# Nanobody substitutions against a Bacillota gamma-glutamylcyclotransferase

The target is a gamma-glutamylcyclotransferase from Bacillota, possibly a single domain of it.

Target sequence: MRYYFAYGSNMNLEQMARRCPDAEAVGRCVLKDYRLAFRGNRTGWGVASILPEPGKEVQGLLWKITPKCEKSLDFYEGYPNLYGKKEVTVRTKTGEQANVAVYQLH

Starting nanobody, numbered sequentially like the target: QVQLVESGGGLVQAGGSLRLSCAASGSISSFKAMGWYRQAPGKQRELVAAINFVGQLMYADSVKGRFTLSRDNAKNTVYLQMNSLKPEDTAVYYCNVERPGDYWGQGTQVTVSS

Computed backbone of the complex, before any changes:
Amino acid sequence: MRYYFAYGSNMNLEQMARRCPDAEAVGRCVLKDYRLAFRGNRTGWGVASILPEPGKEVQGLLWKITPKCEKSLDFYEGYPNLYGKKEVTVRTKTGEQANVAVYQLH
Amino acid sequence: QVQLVESGGGLVQAGGSLRLSCAASGSISSFKAMGWYRQAPGKQRELVAAINFVGQLMYADSVKGRFTLSRDNAKNTVYLQMNSLKPEDTAVYYCNVERPGDYWGQGTQVTVSS
């Protein structure tokens, strides 16, 4: 199991259950010193990302995921072609959680 | 806004083959993902195969090596070649397109007799 921070479409519980049946929603959390950003694409639909910005924060959902779940998420995020993946620390109700995976546009 | 036209289902004996197709139309120019799910009576809908916008493929373990998904990029059409069919493959097969939101076909029945 590892932790994953969702700030876009995977905050939708129904969609996440379909993509990652074994994932467990932990709860809402905050990623500090980042801001939410949107990029257009040639298809006319935007893609969400995060950008470093001191003093800002991004609201999201913390998940516990299996290796099979991560493989599915990599597929839907177009990793490694569209999104990269990195580890962050998020703030939850009970404190900080380190080693949290997040997808970020290149 | 996206219309999905499915075809190719039917009745086939175990060990046989079928080819499903799904053409997307309407205002769509590309998709996050496109593919097939299936639902047998009394079961939840499950992923069979999908292709994402960069051309990567994903298959359910139960169909890997037997089913092949392909895409005609010019037509926004996906094909599911189903070989070595088993009675356990009997289900309604749904075409799915993901973009902001989900789009589903009406479903096509595949029945595999022993």

All structures and effects on binding here are computed predictions, not measurements.

## Round 1: F31A/N52S

In the binder, Phe31 of CDR1 grazes target Trp45, while Asn52 of CDR2 rests against target Phe75 and hydrogen-bonds to its backbone. The F31A/N52S variant is predicted to lose much of its affinity. It has no reliable pose, and the starting design remains the parent. Serine may be too short to keep the hydrogen bond, though losing the Phe31 ring could also matter.

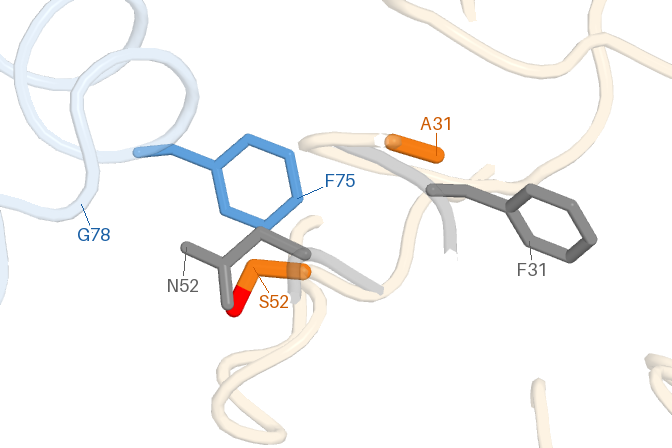
N52S and F31A near target Phe75 and Gly78, with old side chains in gray, new ones in orange and target residues in blue. These views use one predicted model apiece and draw its polar contacts as dashes; the text counts only contacts that most of the models share.

## Round 2: A33V/A50Y

Binder Ala33 (CDR1) lies against target Tyr76, and binder Ala50 (CDR2) against target Phe75. The computed verdict is detrimental, so neither substitution is kept. Each new side chain touches both target rings, but the binder's framework Tyr37 loses its hydrogen bond to target Tyr76. The added bulk probably crowds a helix face that already fits closely.

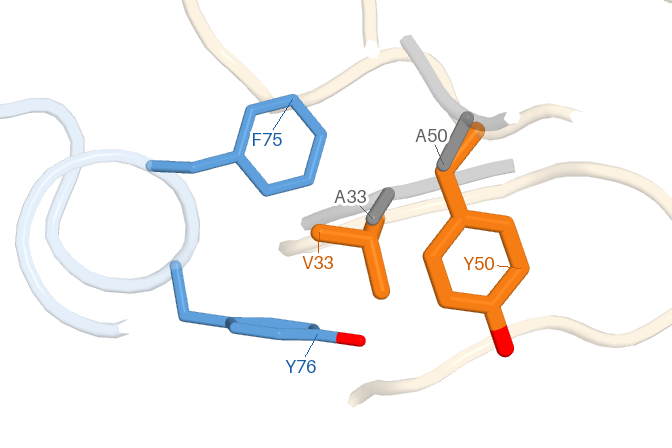
A33V and A50Y with target Phe75 and Tyr76.

## Round 3: A33P/F53P

Prolines replace binder Ala33, beside target Tyr76, and CDR2 Phe53, which covers target Gly78 and Leu82. The predicted call is reduced binding, and the parent stands. Pro33 still meets target Tyr76, but Pro53 keeps only Leu82, and the pose moves, bringing binder Phe31 onto that same leucine. Backbone constraints from either proline, or the missing aromatic surface, could be responsible.

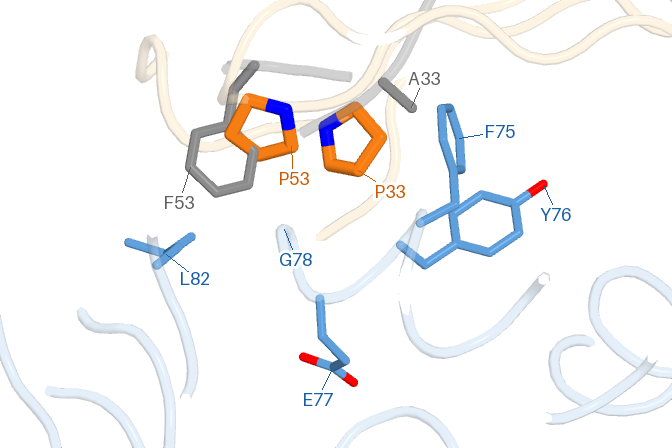
F53P and A33P with target Phe75, Tyr76, Gly78 and Leu82.

## Round 4: M58L/P100R

Binder Met58 (CDR2) spans target Ser72, Phe75 and Tyr76, and binder Pro100 (CDR3) sits against target Trp45. For this pair, the predicted binding verdict is favorable, and the variant becomes the parent.

Leu58 retains target Ser72 and Phe75 but gives up Tyr76, while binder Ala33 gains contact with Phe75. Arg100 stays against target Trp45 and adds a hydrogen bond to the backbone of target Gly44. Arginine's combination of a long packing surface and a polar tip may suit this loop, and leucine may fit the helix more neatly. Their contributions cannot be separated.

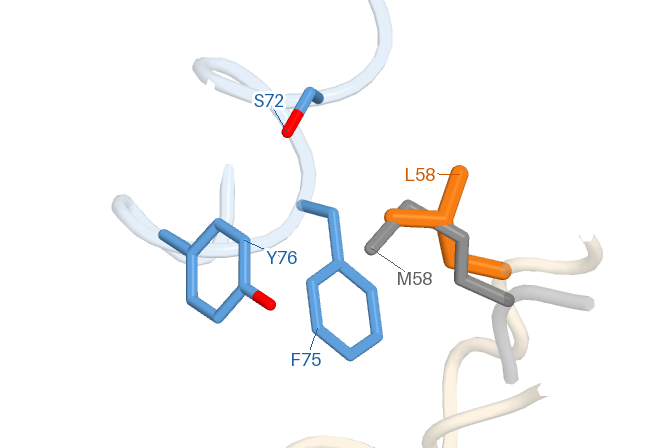
M58L with target Ser72, Phe75 and Tyr76.

## Round 5: I51F

Binder Ile51 in CDR2 only brushes target Phe75. The I51F variant loses affinity in the prediction and is dropped. Phe51 makes the same marginal contact, so the interface contacts do not explain the loss.

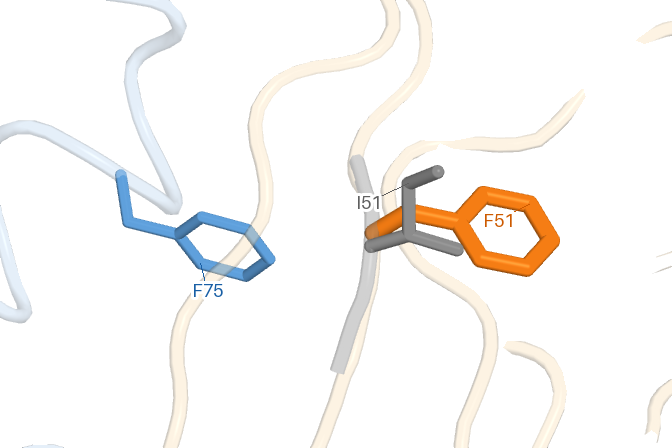
I51F beside target Phe75.

## Round 6: S30T/N52R

Binder Ser30 (CDR1) touches target Thr43 and makes a backbone hydrogen bond to Trp45, while binder Asn52 holds the backbone of target Phe75. The modelled verdict is strongly detrimental, leaving the parent in place. No dependable pose emerges. Arginine may be too long for the space asparagine fills, although an effect of Thr30 cannot be excluded.

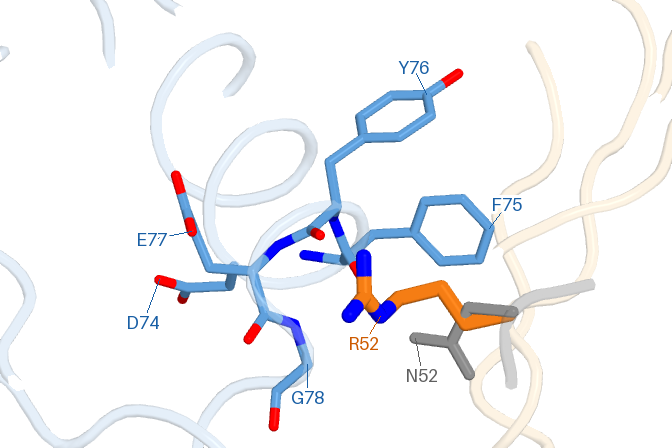
N52R, overlaid on the parent's pose, with target Asp74 through Gly78.

## Round 7: Q56R

Binder Gln56 in CDR2 hydrogen-bonds to the backbone of target Tyr79. The predicted call on Q56R is essentially unchanged binding, so the parent keeps glutamine. Arg56 bonds to target Asn81 instead, and binder Ser30 gains a hydrogen bond to the backbone of target Thr43. The exchange of polar partners appears to be roughly even.

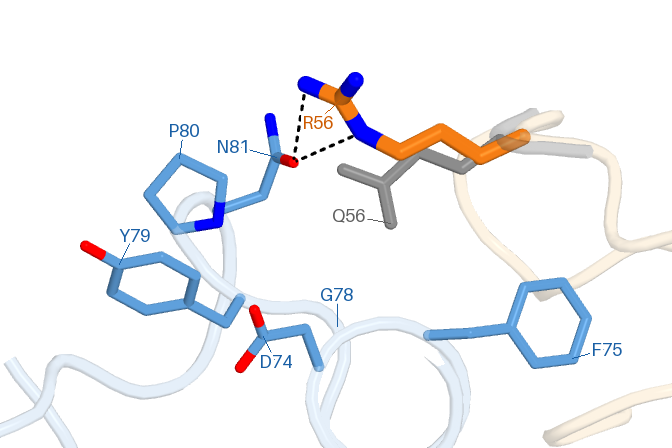
Q56R with target Phe75 and Gly78 through Asn81.

## Round 8: A50G/L58G

Binder Ala50 and Leu58 both lie against target Phe75, with Leu58 also reaching Ser72. With glycine at both positions, the computed binding verdict is very unfavorable, and the pair is discarded. The complex has no trustworthy pose. Removing these side chains probably strips hydrophobic cover from the target ring and may loosen the binder's strands.

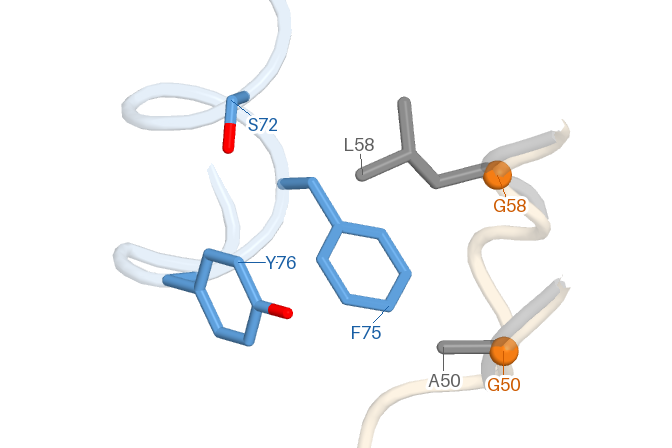
L58G and A50G, overlaid on the parent's pose, with target Ser72, Phe75 and Tyr76.

## Round 9: Q56W/R99L

Binder Gln56 and CDR3 Arg99 hydrogen-bond to the target backbone, at Tyr79 and Thr43 respectively. The variant is expected to lose affinity and is not carried forward. Trp56 spreads over target Gly78 through Asn81, while Leu99 finds no lasting partner. Binder Ala33 also loses target Phe75, and binder Arg100 no longer lies against target Trp45. The new nonpolar contact seems insufficient to repay the lost hydrogen bonds and packing.

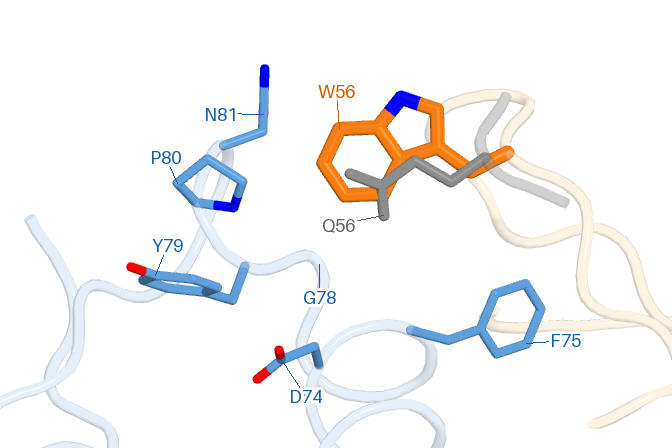
Q56W with target Phe75 and Gly78 through Asn81.

## Round 10: F31I/Q56T

Binder Phe31 has only a glancing contact with target Trp45, whereas binder Gln56 bonds to the backbone of target Tyr79. The predicted verdict is severely detrimental, and the parent is retained. No pose is convincing. Threonine may fall short of the target loop. This is also the second large predicted loss involving Phe31, which might support the shape of CDR1, but neither round isolates it.

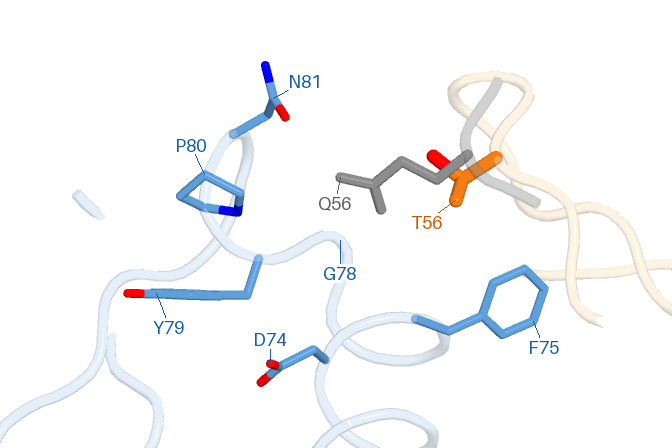
Q56T with target Phe75 and Gly78 through Asn81.

## Round 11: V54L/D102E

Binder Val54 (CDR2) touches target Asn81, and binder Asp102 (CDR3) forms a salt bridge with target Arg18. The predicted call is enhanced binding, and both substitutions enter the parent.

Leu54 reaches target Gly78 as well as Asn81, and Glu102 preserves the salt bridge. Fuller coverage of the loop or an easier reach to the arginine could explain the gain. It comes despite binder Ala33 losing target Phe75 and binder Gln56 losing its hydrogen bond to target Tyr79.

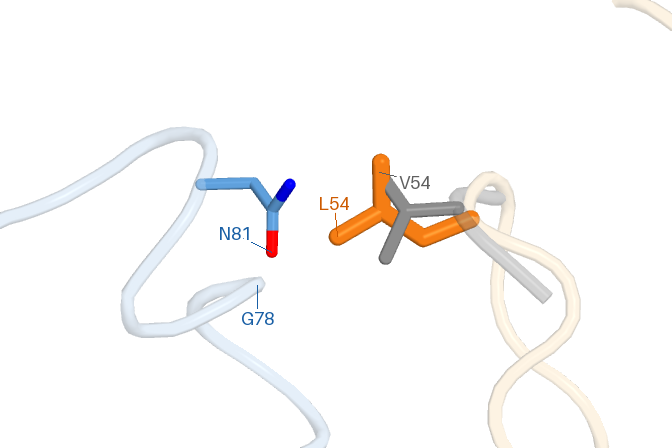
V54L with target Gly78 and Asn81.

## Round 12: S30V/F53V

Binder Ser30 makes a backbone hydrogen bond to target Trp45, and binder Phe53 now contacts target Trp45, Gly78 and Leu82. For the two valines, the modelled binding verdict is unfavorable, so the parent stays. Val30 merely skims target Thr43 and Trp45, and Val53 has no persistent contact. As with proline, a smaller residue at 53 seems unable to span the target's loops, though the lost bond at 30 may contribute.

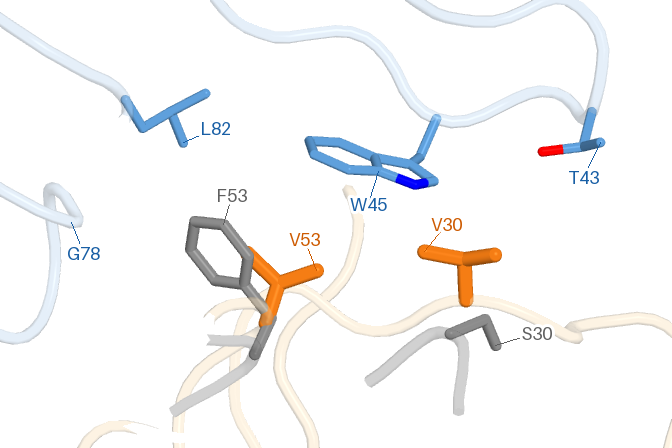
F53V and S30V with target Thr43, Trp45, Gly78 and Leu82.

## Round 13: Q56R

In the current parent, binder Gln56 makes only faint contact with target Phe75, Gly78, Tyr79 and Asn81. The Q56R variant gains predicted affinity and becomes the parent.

Arg56 hydrogen-bonds to both target Asn81 and the backbone of Tyr79. In round 7 the same substitution traded one partner for another, whereas here it replaces a glutamine that has lost its bond. Its value thus appears to depend on the V54L/D102E background, perhaps through neighboring Leu54.

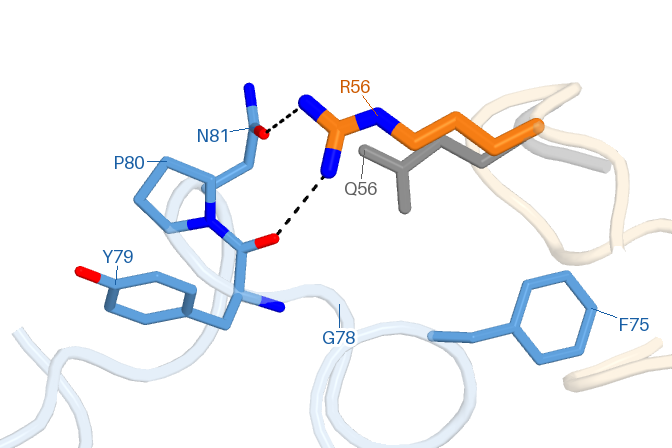
Q56R with target Phe75 and Gly78 through Asn81.

## Round 14: R56Q/E102D

These substitutions revert binder Arg56, bonded to target Tyr79 and Asn81, and binder Glu102, paired with target Arg18. The computed verdict is detrimental, and the parent keeps both residues. Gln56 is left with weak contacts, while Asp102 still forms the salt bridge. Given round 13, losing Arg56 is the likelier cause, and the preferred acid at 102 remains unsettled.

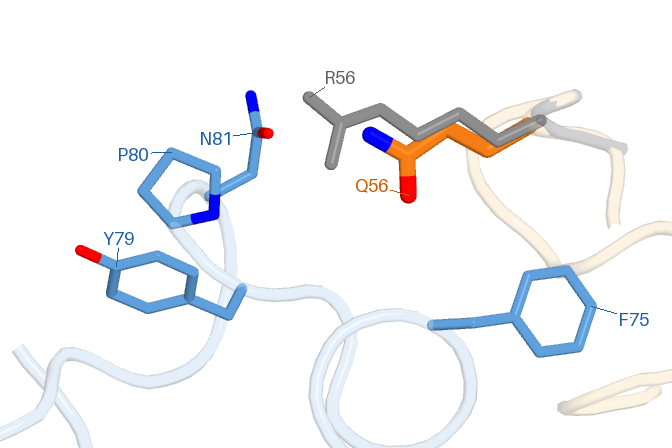
R56Q with target Phe75, Tyr79, Pro80 and Asn81.

## Round 15: R56F

Phenylalanine replaces binder Arg56, the hydrogen-bond donor to target Tyr79 and Asn81. The predicted call is reduced binding, so arginine stays. Phe56 just grazes target Phe75 and Asn81. Its ring cannot form those hydrogen bonds, which suggests that this loop rewards polar reach more than bulk.

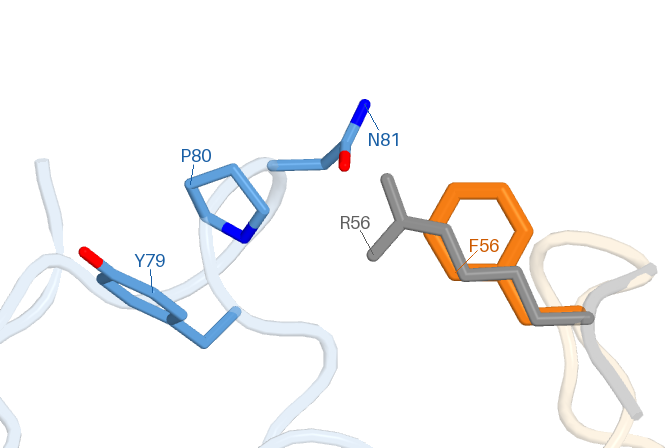
R56F with target Tyr79, Pro80 and Asn81.

## Round 16: S29D/L57F

Binder Ser29 (CDR1) lightly touches target Thr43, as binder Leu57 (CDR2) does target Phe75. The predicted binding verdict is neutral, and the parent is unchanged. Asp29 and Phe57 remain just as peripheral, probably leaving the new charge and ring little to engage.

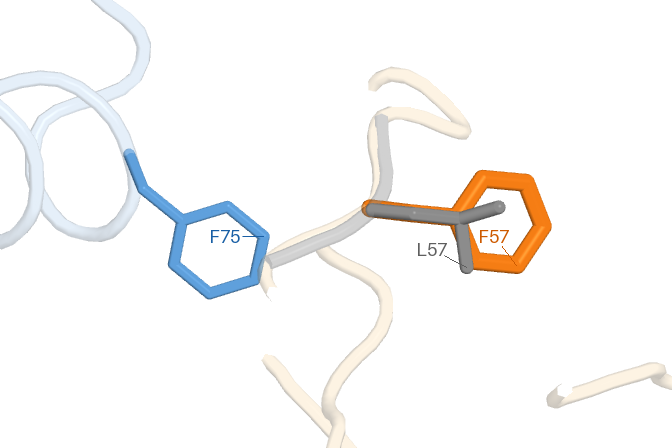
L57F beside target Phe75.

## Round 17: E98R/E102A

The binder's CDR3 glutamates form salt bridges, Glu98 with target Arg19 and Glu102 with target Arg18. The variant is predicted to lose affinity sharply and is set aside. Arg98 hydrogen-bonds to target Gln15 but places a positive charge near Arg19, and Ala102 makes no stable contact. Binder Lys32 no longer sits near target Arg19, yet that relief apparently cannot offset the lost salt bridges and new repulsion.

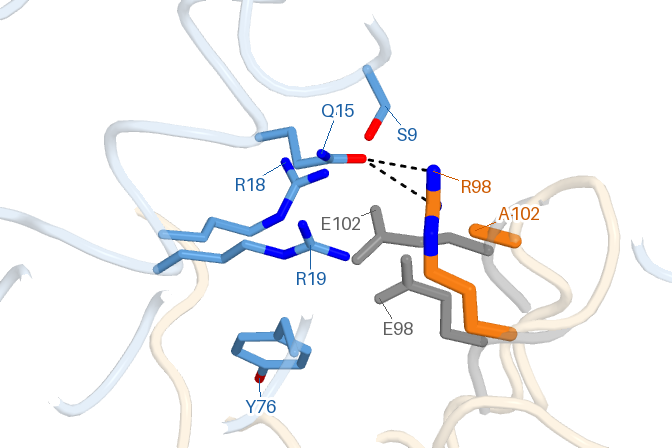
E98R and E102A with target Gln15, Arg18, Arg19 and Tyr76.

## Round 18: N52Y/L57W

Binder Asn52 contacts target Phe75 and bonds to its backbone, while binder Leu57 only skirts that residue. The modelled verdict is heavily detrimental, and the parent stands. No credible pose is found. Since position 57 accepts phenylalanine in round 16, Tyr52 is the likelier cause, although tryptophan is larger still.

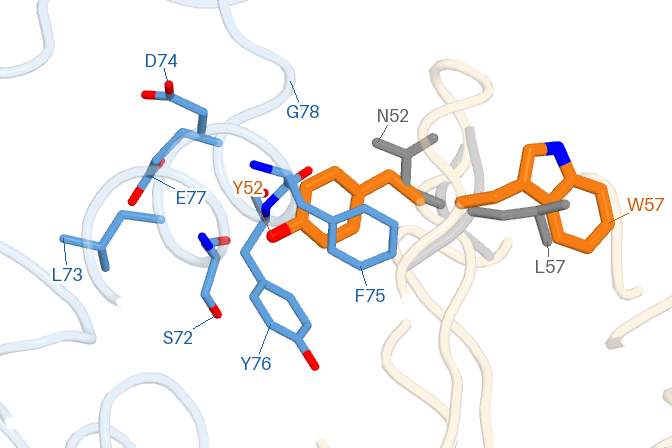
N52Y and L57W, overlaid on the parent's pose, with target Ser72 through Gly78.

## The final design

The best design is the round 13 variant, V54L/Q56R/M58L/P100R/D102E. It is predicted to bind far better than the starting nanobody, with moderate confidence in the interface.

Final sequence: QVQLVESGGGLVQAGGSLRLSCAASGSISSFKAMGWYRQAPGKQRELVAAINFLGRLLYADSVKGRFTLSRDNAKNTVYLQMNSLKPEDTAVYYCNVERRGEYWGQGTQVTVSS

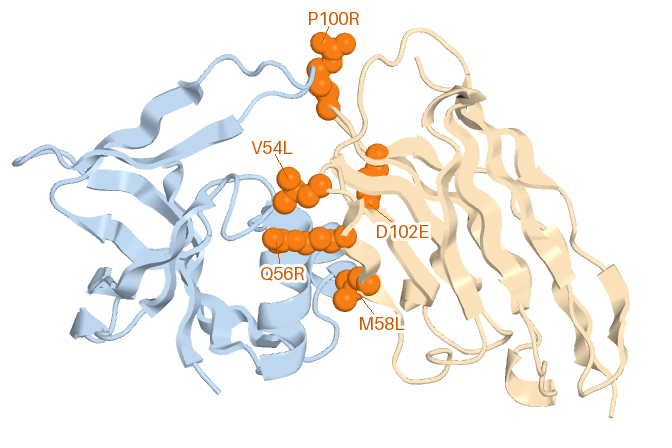
The final complex, with the target in pale blue, the binder in pale orange and side chains that differ from the start as orange spheres.

## What this target wants from a binder

Against the helix bearing target Phe75 and Tyr76, the predictions favor a close fit: alanine at binder positions 33 and 50, leucine at 58, and Tyr37 bonded to Tyr76. Binder Asn52 appears well matched to the Phe75 backbone. Shorter, longer and aromatic replacements all accompany large predicted losses, though always alongside another substitution.

At the target loop from Gly78 to Leu82, they favor binder Phe53 and Leu54 for packing and, in this background, Arg56 for hydrogen bonds, the only gain traced to a single substitution. Binder Ser30 and Arg100 cover the Thr43 to Trp45 loop, and target Arg18 and Arg19 call for acids at binder positions 102 and 98.

The predictions argue against enlarging binder positions 33 and 50 together, stripping 50 and 58 to glycine, shrinking 53, placing an aromatic at 51 or 56, or replacing the CDR3 acids with basic and neutral residues. Binder Phe31 and Arg99 are also safer retained, though the evidence for each comes only from paired substitutions.